# Designing a minibinder for DNA damage response protein A

The target is DNA damage response protein A from Nitrobacteraceae.

Target sequence: MAYETAQEIFDALCEPFPVEYISWRIGATRQPYEGEVKDGKAKPDDKMGKPICYVDARAVMDRLDTVCGPDGWQDTYTPGLANSIVCNIGVRMPSGDWLWKADGAGATDVEGEKGMLSDAFKRAGVRWGISRYLYDLDAPWIVLQRQKFISKDSERALNELHEDFAQKCGWGFRSGIQAYKLLNQVMKSFVTTPADALEFRDANKSMIVQLPVAMRRHLEATLDRVGATAREAAE

Starting binder: MSPYDFYTADKVAVKVDETTTVEIMVLEGENLPKVLVIAIRVDGVLRHVSIALISEETFEKALKEVRRLREEQRRQ

Structure prediction before any mutation:
């Protein structure tokens, strides 16, 4: 999609992600507080974990491809301080000028150089607003399954927490499938020509940009087909 | 019922003059947001289509109005 201003590009990059793009990990652990045990919220031998919501580098690349096009963004890497690396992400503005935003990351014992590059890229993506809203998502301490894992029930509740929070930050559905099915139903109800398809795309940019790539590609292919022929499923 | 499927609760198309039709559709689903869609056609060409997530209160008002408009059209 074409954007007319730098602000429109940034706003599109900032849009929340649907549940298909997010993941949870435990960032910290602790023993239950006395009050939590007394209130029956935890057992004395439980371990509490603080979940962190995140996206991976694939999500950042998909958002950049969707908003900027494959030729509208690029990245470079340079050495940083103290065994770190700096990633610069360039985005082409409507003027034709490139703007660059940078951030860095150091190596970890577990992932090393590969993890450092991926982390620097994701951090530079945050400088462009991608997944930045997740920094304001405060998840509660939860009881860990077998003192180690996020249970299925906890993950479901955490995903719902994300969806409720994302609605406050922009368009948010519980999943990309819900958003896709709504867009698909409205499109099939109203789009019959290529001109209709252009109007539909323009009016629904925010919701479309949030779709997982496969669903967005399917929606756009259907827009092209339904806009070109209205009688394919006739009879 | 799929937890992903929206259902059209009701819809109506209202011809407001010789060239212009306003189409109104209200959708809902199990544990899904209430949705209002407004589309405008001029000489058969879609000139506007909007999708709004709306409150339960707004949905009930919109549904009543859609039903009223649809019933008026049936009487003619």
């Amino acid at each position: 999609m074409a954007y007319e201003t730098a602000q429109e590009i940034f706003d599109a990059l900032c849009e929340p992600f649907p549940v298909e793009y997010i993941s949870w990990r435990i960032g910290a652990t602790r023993q239950p507080y006395e009050g939590e045990v007394k209130d029956g919220k935890a057992k004395p031998d439980d371990k509490m974990g603080k979940p962190i919501c995140y996206v991976d580098a694939r999500a950042v690349m998909d958002r950049l491809d969707t908003v900027c096009g494959p030729d509208g963004w690029q990245d470079t890497y340079t050495p940083g301080l103290a065994n770190s690396i700096v990633c610069n992400i360039g985005v082409r503005m409507p003027s034709g000028d490139w703007l660059w935003k940078a951030d860095g990351a150091g190596a970890t014992d577990v992932e090393g150089e590969k993890g450092m590059l991926s982390d620097a890229f994701k951090r530079a993506g945050v400088r462009w607003g991608i997944s930045r809203y997740l920094y304001d998502l405060d998840a509660p301490w939860i009881v860990l399954q077998r003192q180690k894992f996020i249970s299925k029930d906890s993950e479901r509740a955490l995903n719902e927490l994300h969806e409720d929070f994302a609605q406050k930050c922009g368009w948010g559905f519980r999943s990309g499938i819900q958003a896709y099915k709504l867009l698909n139903q409205v499109m099939k109800s109203f789009v019959t020509t290529p001109a209709d398809a252009l109007e539909f795309r323009d009016a629904n940019k925010s919701m479309i940009v949030q779709l997982p790539v496969a669903m967005r590609r399917h929606l756009e292919a259907t827009l092209d087909r339904v806009g070109a022929t209205a009688r394919e499923a006739a009879e | 019922m799929s937890p992903y499927d929206f259902y059209t609760a009701d819809k109506v198309a209202v011809k407001v003059d010789e060239t212009t039709t306003v189409e109104i559709m209200v959708l809902e689903g199990e544990n899904l947001p209430k949705v209002l869609v407004i589309a405008i056609r001029v000489d058969g060409v879609l000139r506007h289509v909007s999708i709004a997530l709306i409150s339960e209160e707004t949905f009930e008002k919109a549904l009543k109005e859609v039903r009223r408009l649809r019933e008026e059209q049936r009487r003619q």

Every structure and every effect on binding we discuss is computed, not measured.

## Phenylalanine 6 to asparagine, isoleucine 51 to serine

We begin with two hydrophobic binder residues. Phe6, in a loop, rests on the target's Phe173 and Leu182, and Ile51, in strand 4, meets its Leu182, Val186 and Asn204. The predicted effect is negative, with no reliable binding pose. Small polar side chains probably leave this greasy patch poorly covered, so the starting design remains our baseline.

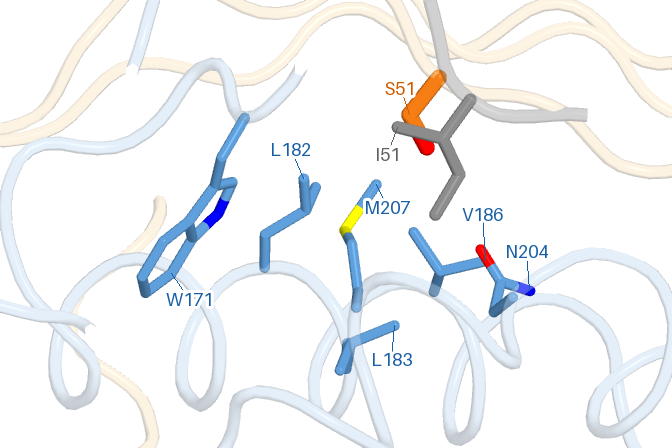
Isoleucine 51 to serine near target Leu182, Val186 and Asn204, with the old side chain gray, the new one orange and the target blue. In every panel, a dashed line is a polar contact in that particular model; some don't hold up in repeat predictions, and the text doesn't count them.

## Leucine 32 to isoleucine, alanine 39 to phenylalanine

Binder Leu32 leans on target Gln178, while Ala39 lies against target Phe190. The modelled interface deteriorates, and the mutant finds no convincing placement. A large ring may not fit where alanine sat, though either mutation could be responsible.

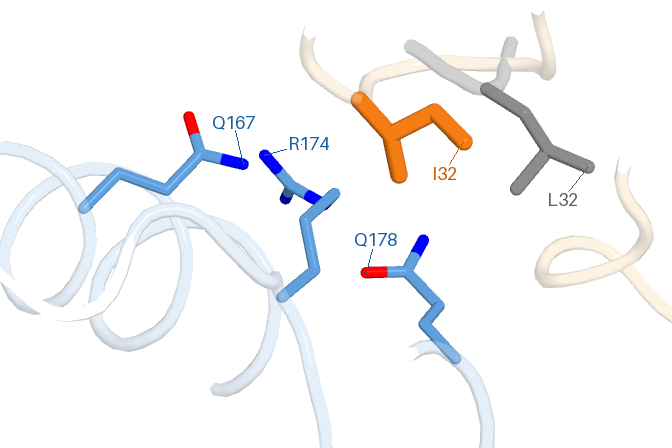
Leucine 32 to isoleucine near target Arg174 and Gln178.

## Alanine 52 to lysine

Ala52, in the binder's fourth strand, has no lasting contact with the target. Here the predicted effect is positive, and the mutant becomes the baseline. Lys52 makes no lasting contact either, so the contacts leave this gain unexplained.

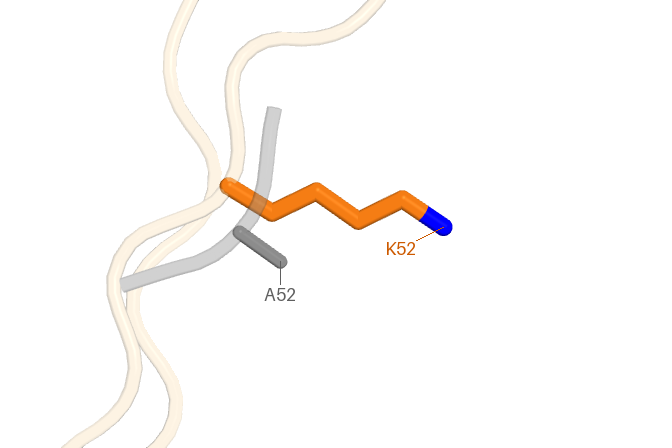
Alanine 52 to lysine, with no target residue close enough to draw.

## Aspartate 5 to asparagine, glutamate 23 to leucine

Binder Asp5 forms a salt bridge with target Lys181, and Glu23 rests on target Phe190. With this pair the modelled interface deteriorates, and we keep the baseline. Leu23 still meets Phe190, but Asn5 offers Lys181 only a hydrogen bond. Losing the charge pairing is a plausible cost.

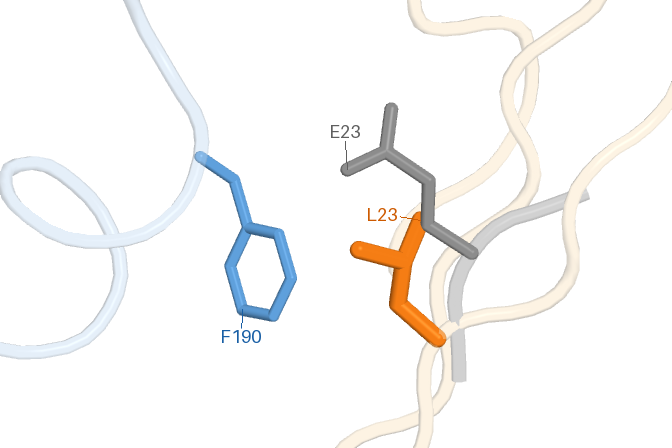
Glutamate 23 to leucine beside target Phe190.

## Phenylalanine 6 to serine, methionine 25 to alanine, valine 35 to methionine, alanine 39 to isoleucine

Binder Phe6 and Val35 touch target Leu182. Met25 covers target Ser189 and Phe190, and Ala39 also meets Phe190. The predicted effect is strongly negative, leaving no trustworthy pose. Shrinking two side chains while enlarging two others probably spoils the fit along the target helix.

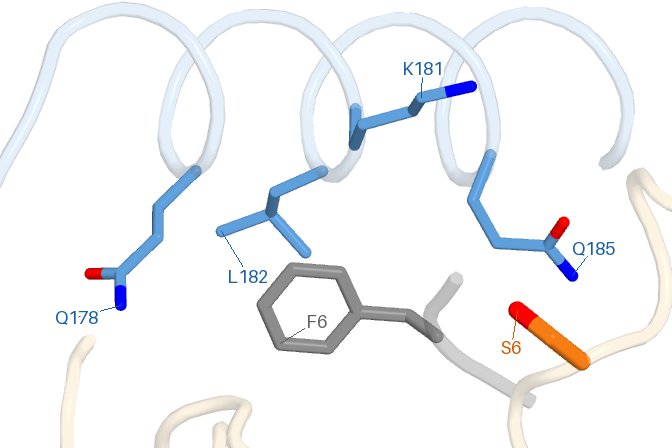
Phenylalanine 6 to serine, overlaid on the baseline pose near target Lys181 and Leu182.

## Tyrosine 4 to aspartate, valine 49 to isoleucine

The binder's Tyr4 lies across target Ile177, Gln178 and Lys181, and its Val49 touches target Phe200. The modelled interface improves, so both mutations go forward. Asp4 keeps the same neighbours, while Ile49 reaches Phe190 as well as Phe200. The extra carbon may fill space between those rings, and a negative charge may suit Lys181.

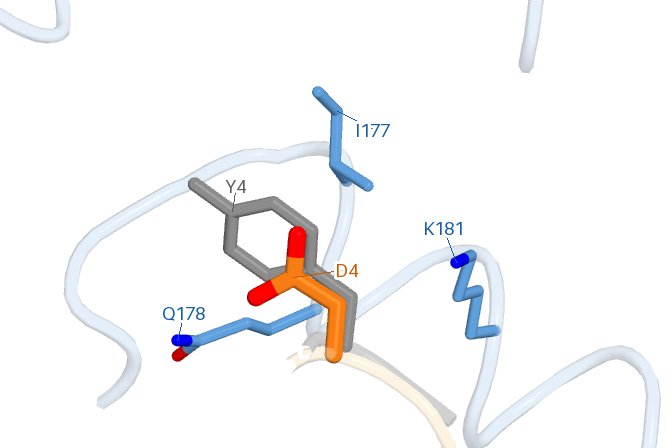
Tyrosine 4 to aspartate, overlaid on the mutant's pose near target Ile177, Gln178 and Lys181.

## Valine 45 to arginine

Binder Val45 only grazes the target's Ala195 and Asp196. The predicted effect is essentially neutral, and the baseline stands. Arg45 settles against Ala195 but makes no salt bridge to Asp196, which may be why it adds so little.

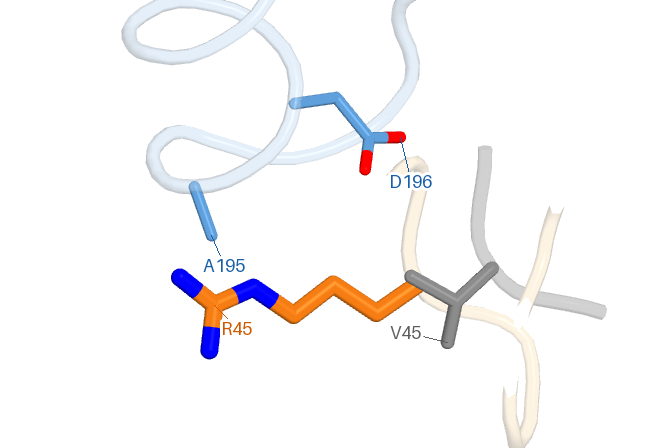
Valine 45 to arginine near target Ala195 and Asp196.

## Proline 33 to threonine, glutamate 57 to isoleucine

Binder Pro33 sits on target Phe173, whereas Glu57, in the binder's helix, has no regular partner on the target. This time the modelled interface deteriorates. Thr33 leaves Phe173 and just brushes target Gln178, and Ile57 gains nothing. Giving up the aromatic contact without a replacement may be the problem.

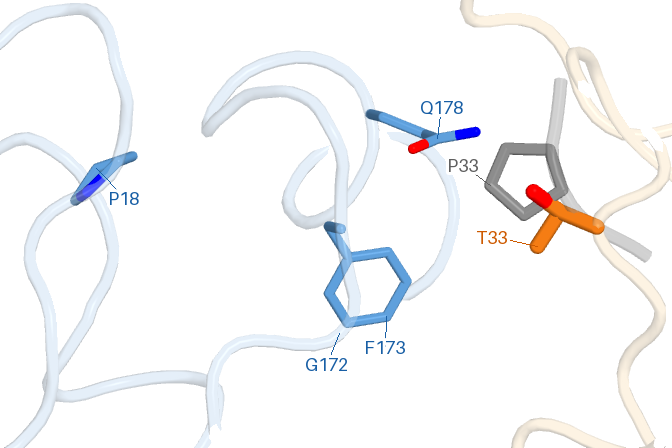
Proline 33 to threonine near target Phe173 and Gln178.

## Phenylalanine 6 to serine, methionine 25 to tyrosine, proline 33 to histidine, isoleucine 51 to lysine

Binder Phe6 and Pro33 share target Phe173, with Phe6 also on Leu182, and Met25 spans target Val186, Ser189 and Phe190. Ile51 meets target Trp171, Leu182 and Val186, and its backbone bonds to Gln167. The modelled interface deteriorates sharply, and no dependable pose emerges. Placing a charged lysine among hydrophobic residues is one suspect among four.

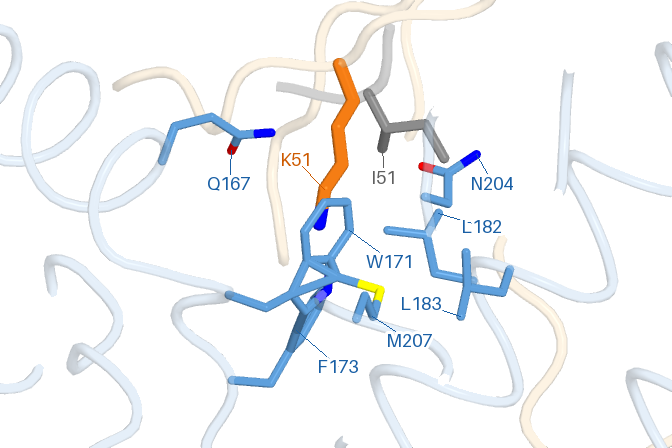
Isoleucine 51 to lysine, overlaid on the baseline pose near target Trp171 and Leu182.

## Aspartate 4 to tyrosine, histidine 48 to lysine, serine 55 to aspartate, lysine 64 to glutamate

Binder Asp4 touches target Ile177, Gln178 and Lys181, and His48 skims target Glu199. Ser55 and Lys64 have no stable target contacts. The predicted effect is negative, so the baseline stays. All four positions keep their contact patterns, which leaves the cause unclear. The result fits a preference for aspartate at position 4 without proving it.

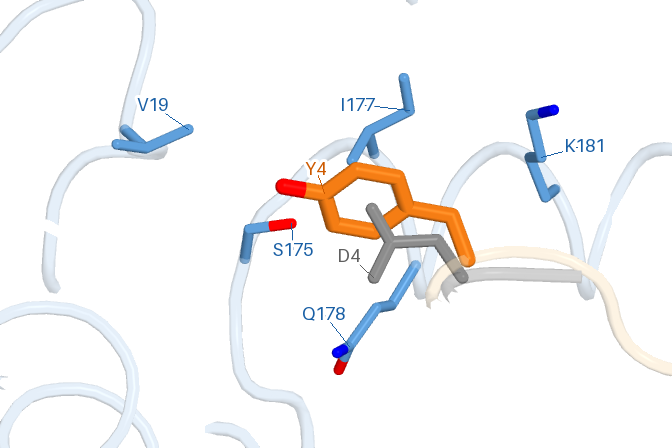
Aspartate 4 to tyrosine, overlaid on the mutant's pose near target Ile177, Gln178 and Lys181.

## Glutamate 23 to serine, proline 33 to aspartate

We return to binder Glu23, on target Phe190, and Pro33, on target Phe173. The modelled interface holds about level, and we keep neither mutation. Ser23 still touches Phe190. Asp33 trades Phe173 for a salt bridge to target Arg174 and a hydrogen bond to Gln178. These polar links, which threonine lacked, may make up for the lost packing.

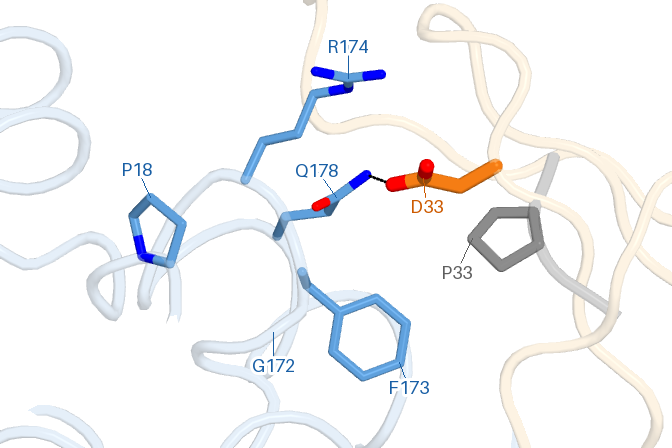
Proline 33 to aspartate near target Phe173, Arg174 and Gln178.

## Arginine 41 to glutamine, leucine 53 to proline

Binder Arg41 hydrogen-bonds to the backbone of target Phe190 and forms a salt bridge with Asp196. Leu53 lies along target Trp171, Gly172 and Phe173, with a backbone bond to Gln167. The predicted effect is heavily negative. Gln41 loses both links, and Pro53, which has no backbone hydrogen to donate, keeps only Trp171. The mutant probably loosens both ends of the interface at once.

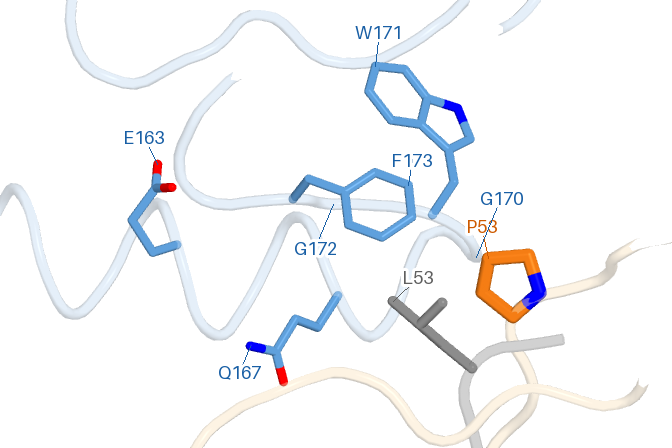
Leucine 53 to proline near target Gln167, Trp171 and Phe173.

## Leucine 32 to valine, valine 45 to arginine

Binder Leu32 rests on target Gln178, and Val45 is only just in reach of target Ala195 and Asp196. Together these mutations improve the modelled interface, giving us a new baseline. Val32 keeps Gln178, Arg45 meets Ala195, and Gln178 gains packing from binder Phe6 and a backbone hydrogen bond from binder Asn31. Because Arg45 alone was neutral, the gain likely needs valine, perhaps to let the loop settle.

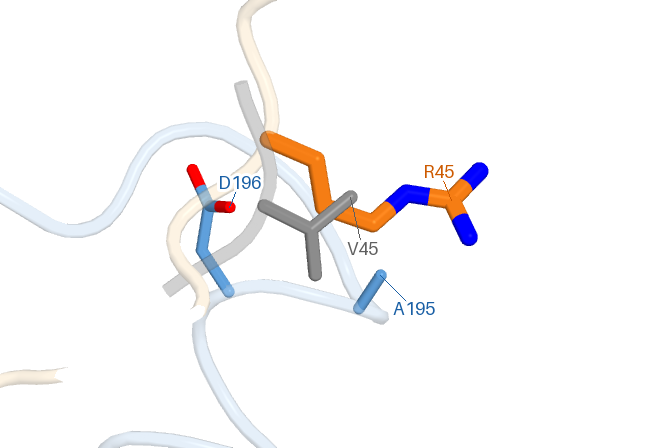
Valine 45 to arginine near target Ala195 and Asp196.

## Histidine 48 to serine, lysine 61 to glutamate

Binder His48 lightly touches target Glu199, and Lys61 has no persistent target contact. We see little predicted effect, so the baseline is unchanged. Ser48 is just as peripheral and Glu61 finds no partner, suggesting that neither position contributes much.

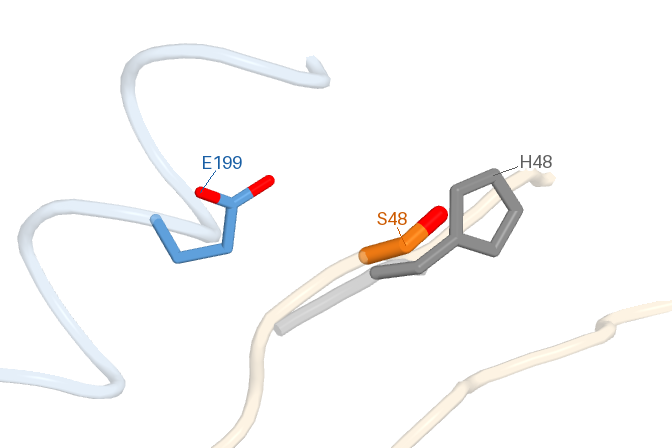
Histidine 48 to serine near target Glu199.

## Methionine 25 to glutamate, leucine 53 to proline

Binder Met25 covers target Val186, Ser189 and Phe190, while Leu53 covers target Trp171, Gly172 and Phe173. The modelled interface deteriorates. Glu25 retains only Phe190, Pro53 only Phe173, and binder Thr8 loses its hydrogen bond to target Gln185. Reduced hydrophobic coverage is the likely reason.

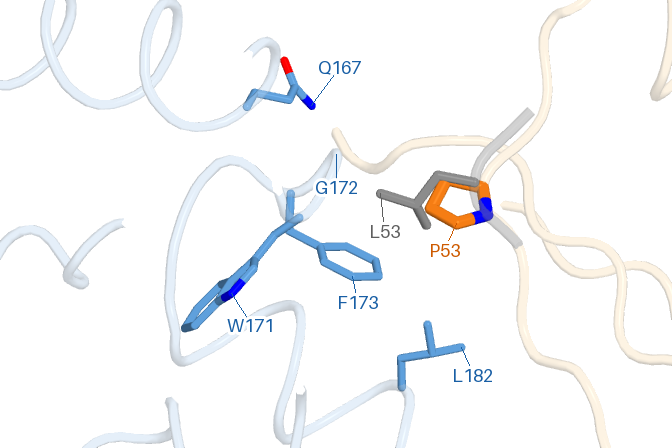
Leucine 53 to proline near target Trp171, Gly172 and Phe173.

## Arginine 41 to methionine, isoleucine 51 to threonine

Binder Arg41 holds target Asp196 and the Phe190 backbone, and Ile51 sits on target Leu182 and Val186. For this mutant the predicted effect is negative. Met41 merely grazes Phe190, while Thr51 keeps Leu182 but exchanges Val186 for a hydrogen bond to target Asn204. That bond apparently cannot repay the lost packing and arginine links.

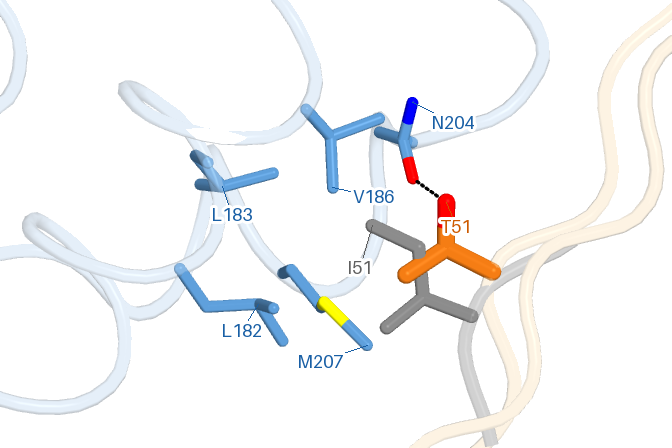
Isoleucine 51 to threonine near target Leu182, Val186 and Asn204.

## Phenylalanine 6 to leucine, aspartate 17 to serine, glutamate 23 to tyrosine, histidine 48 to serine

Binder Phe6 touches target Phe173, Gln178, Lys181 and Leu182. Glu23 meets target Phe190, His48 brushes target Glu199, and Asp17 has no steady partner there. The predicted effect is positive, and all four mutations are kept. Leu6 retains Gln178 and Lys181, while binder Tyr7 moves onto Lys181 and Leu182 and hydrogen-bonds to the Gln178 backbone. Tyr23 rests on Phe190, and the two serines add no contacts. Leucine may make room for Tyr7, and Tyr23 may favor its aromatic neighbour, but we cannot separate their contributions.

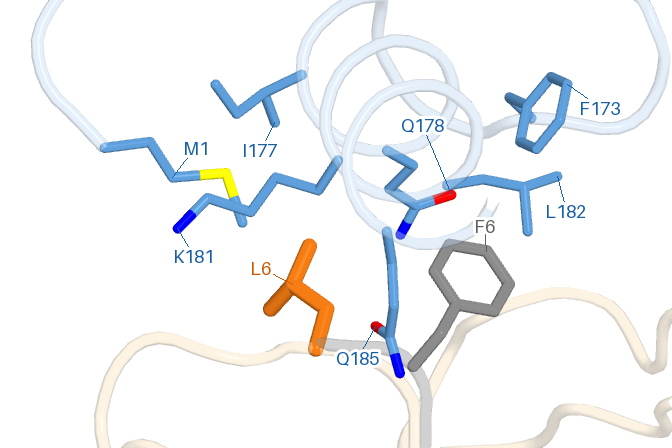
Phenylalanine 6 to leucine near target Gln178, Lys181 and Leu182.

## What this target wants

That last mutant is our best design, with a confidently modelled interface that is greatly improved over the start. It carries Asp4, Leu6, Ser17, Tyr23, Val32, Arg45, Ser48, Ile49 and Lys52.

Final binder: MSPDDLYTADKVAVKVSETTTVYIMVLEGENVPKVLVIAIRVDGRLRSISIKLISEETFEKALKEVRRLREEQRRQ

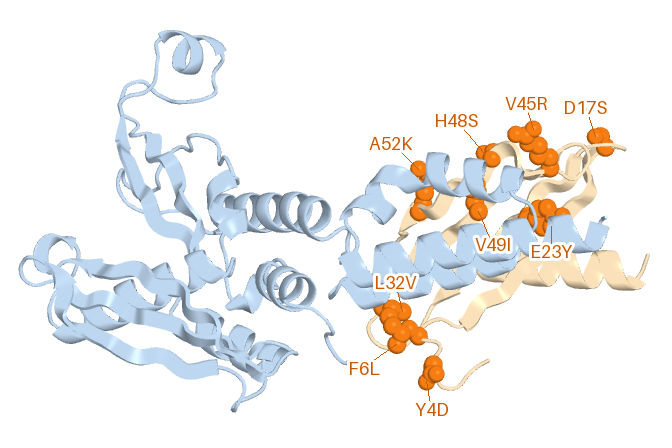
The final complex, with the target pale blue, the binder pale orange and the changed side chains as orange spheres.

The predictions favor a hydrophobic sheet laid against the target's Leu182, Val186, Phe190 and Phe200. In the binder, that means methionine at 25, valine at 35 and 37, a small residue at 39, and isoleucine at 49 and 51. Position 23 accommodates tyrosine beside Phe190.

At one edge, they favor binder Arg41 securing target Asp196 and the Phe190 backbone. At the other, binder Leu53 and Pro33 cover target Phe173, although aspartate at 33 appears tolerable. Around target Gln178 and Lys181, they favor the binder's Asp4, Asp5, Leu6, Tyr7 and Val32.

Avoid polar residues at binder positions 6 and 51, bulk at 39, proline at 53 and the loss of Arg41. Each of these warnings comes from mutants with several changes, so treat it as a predicted tendency.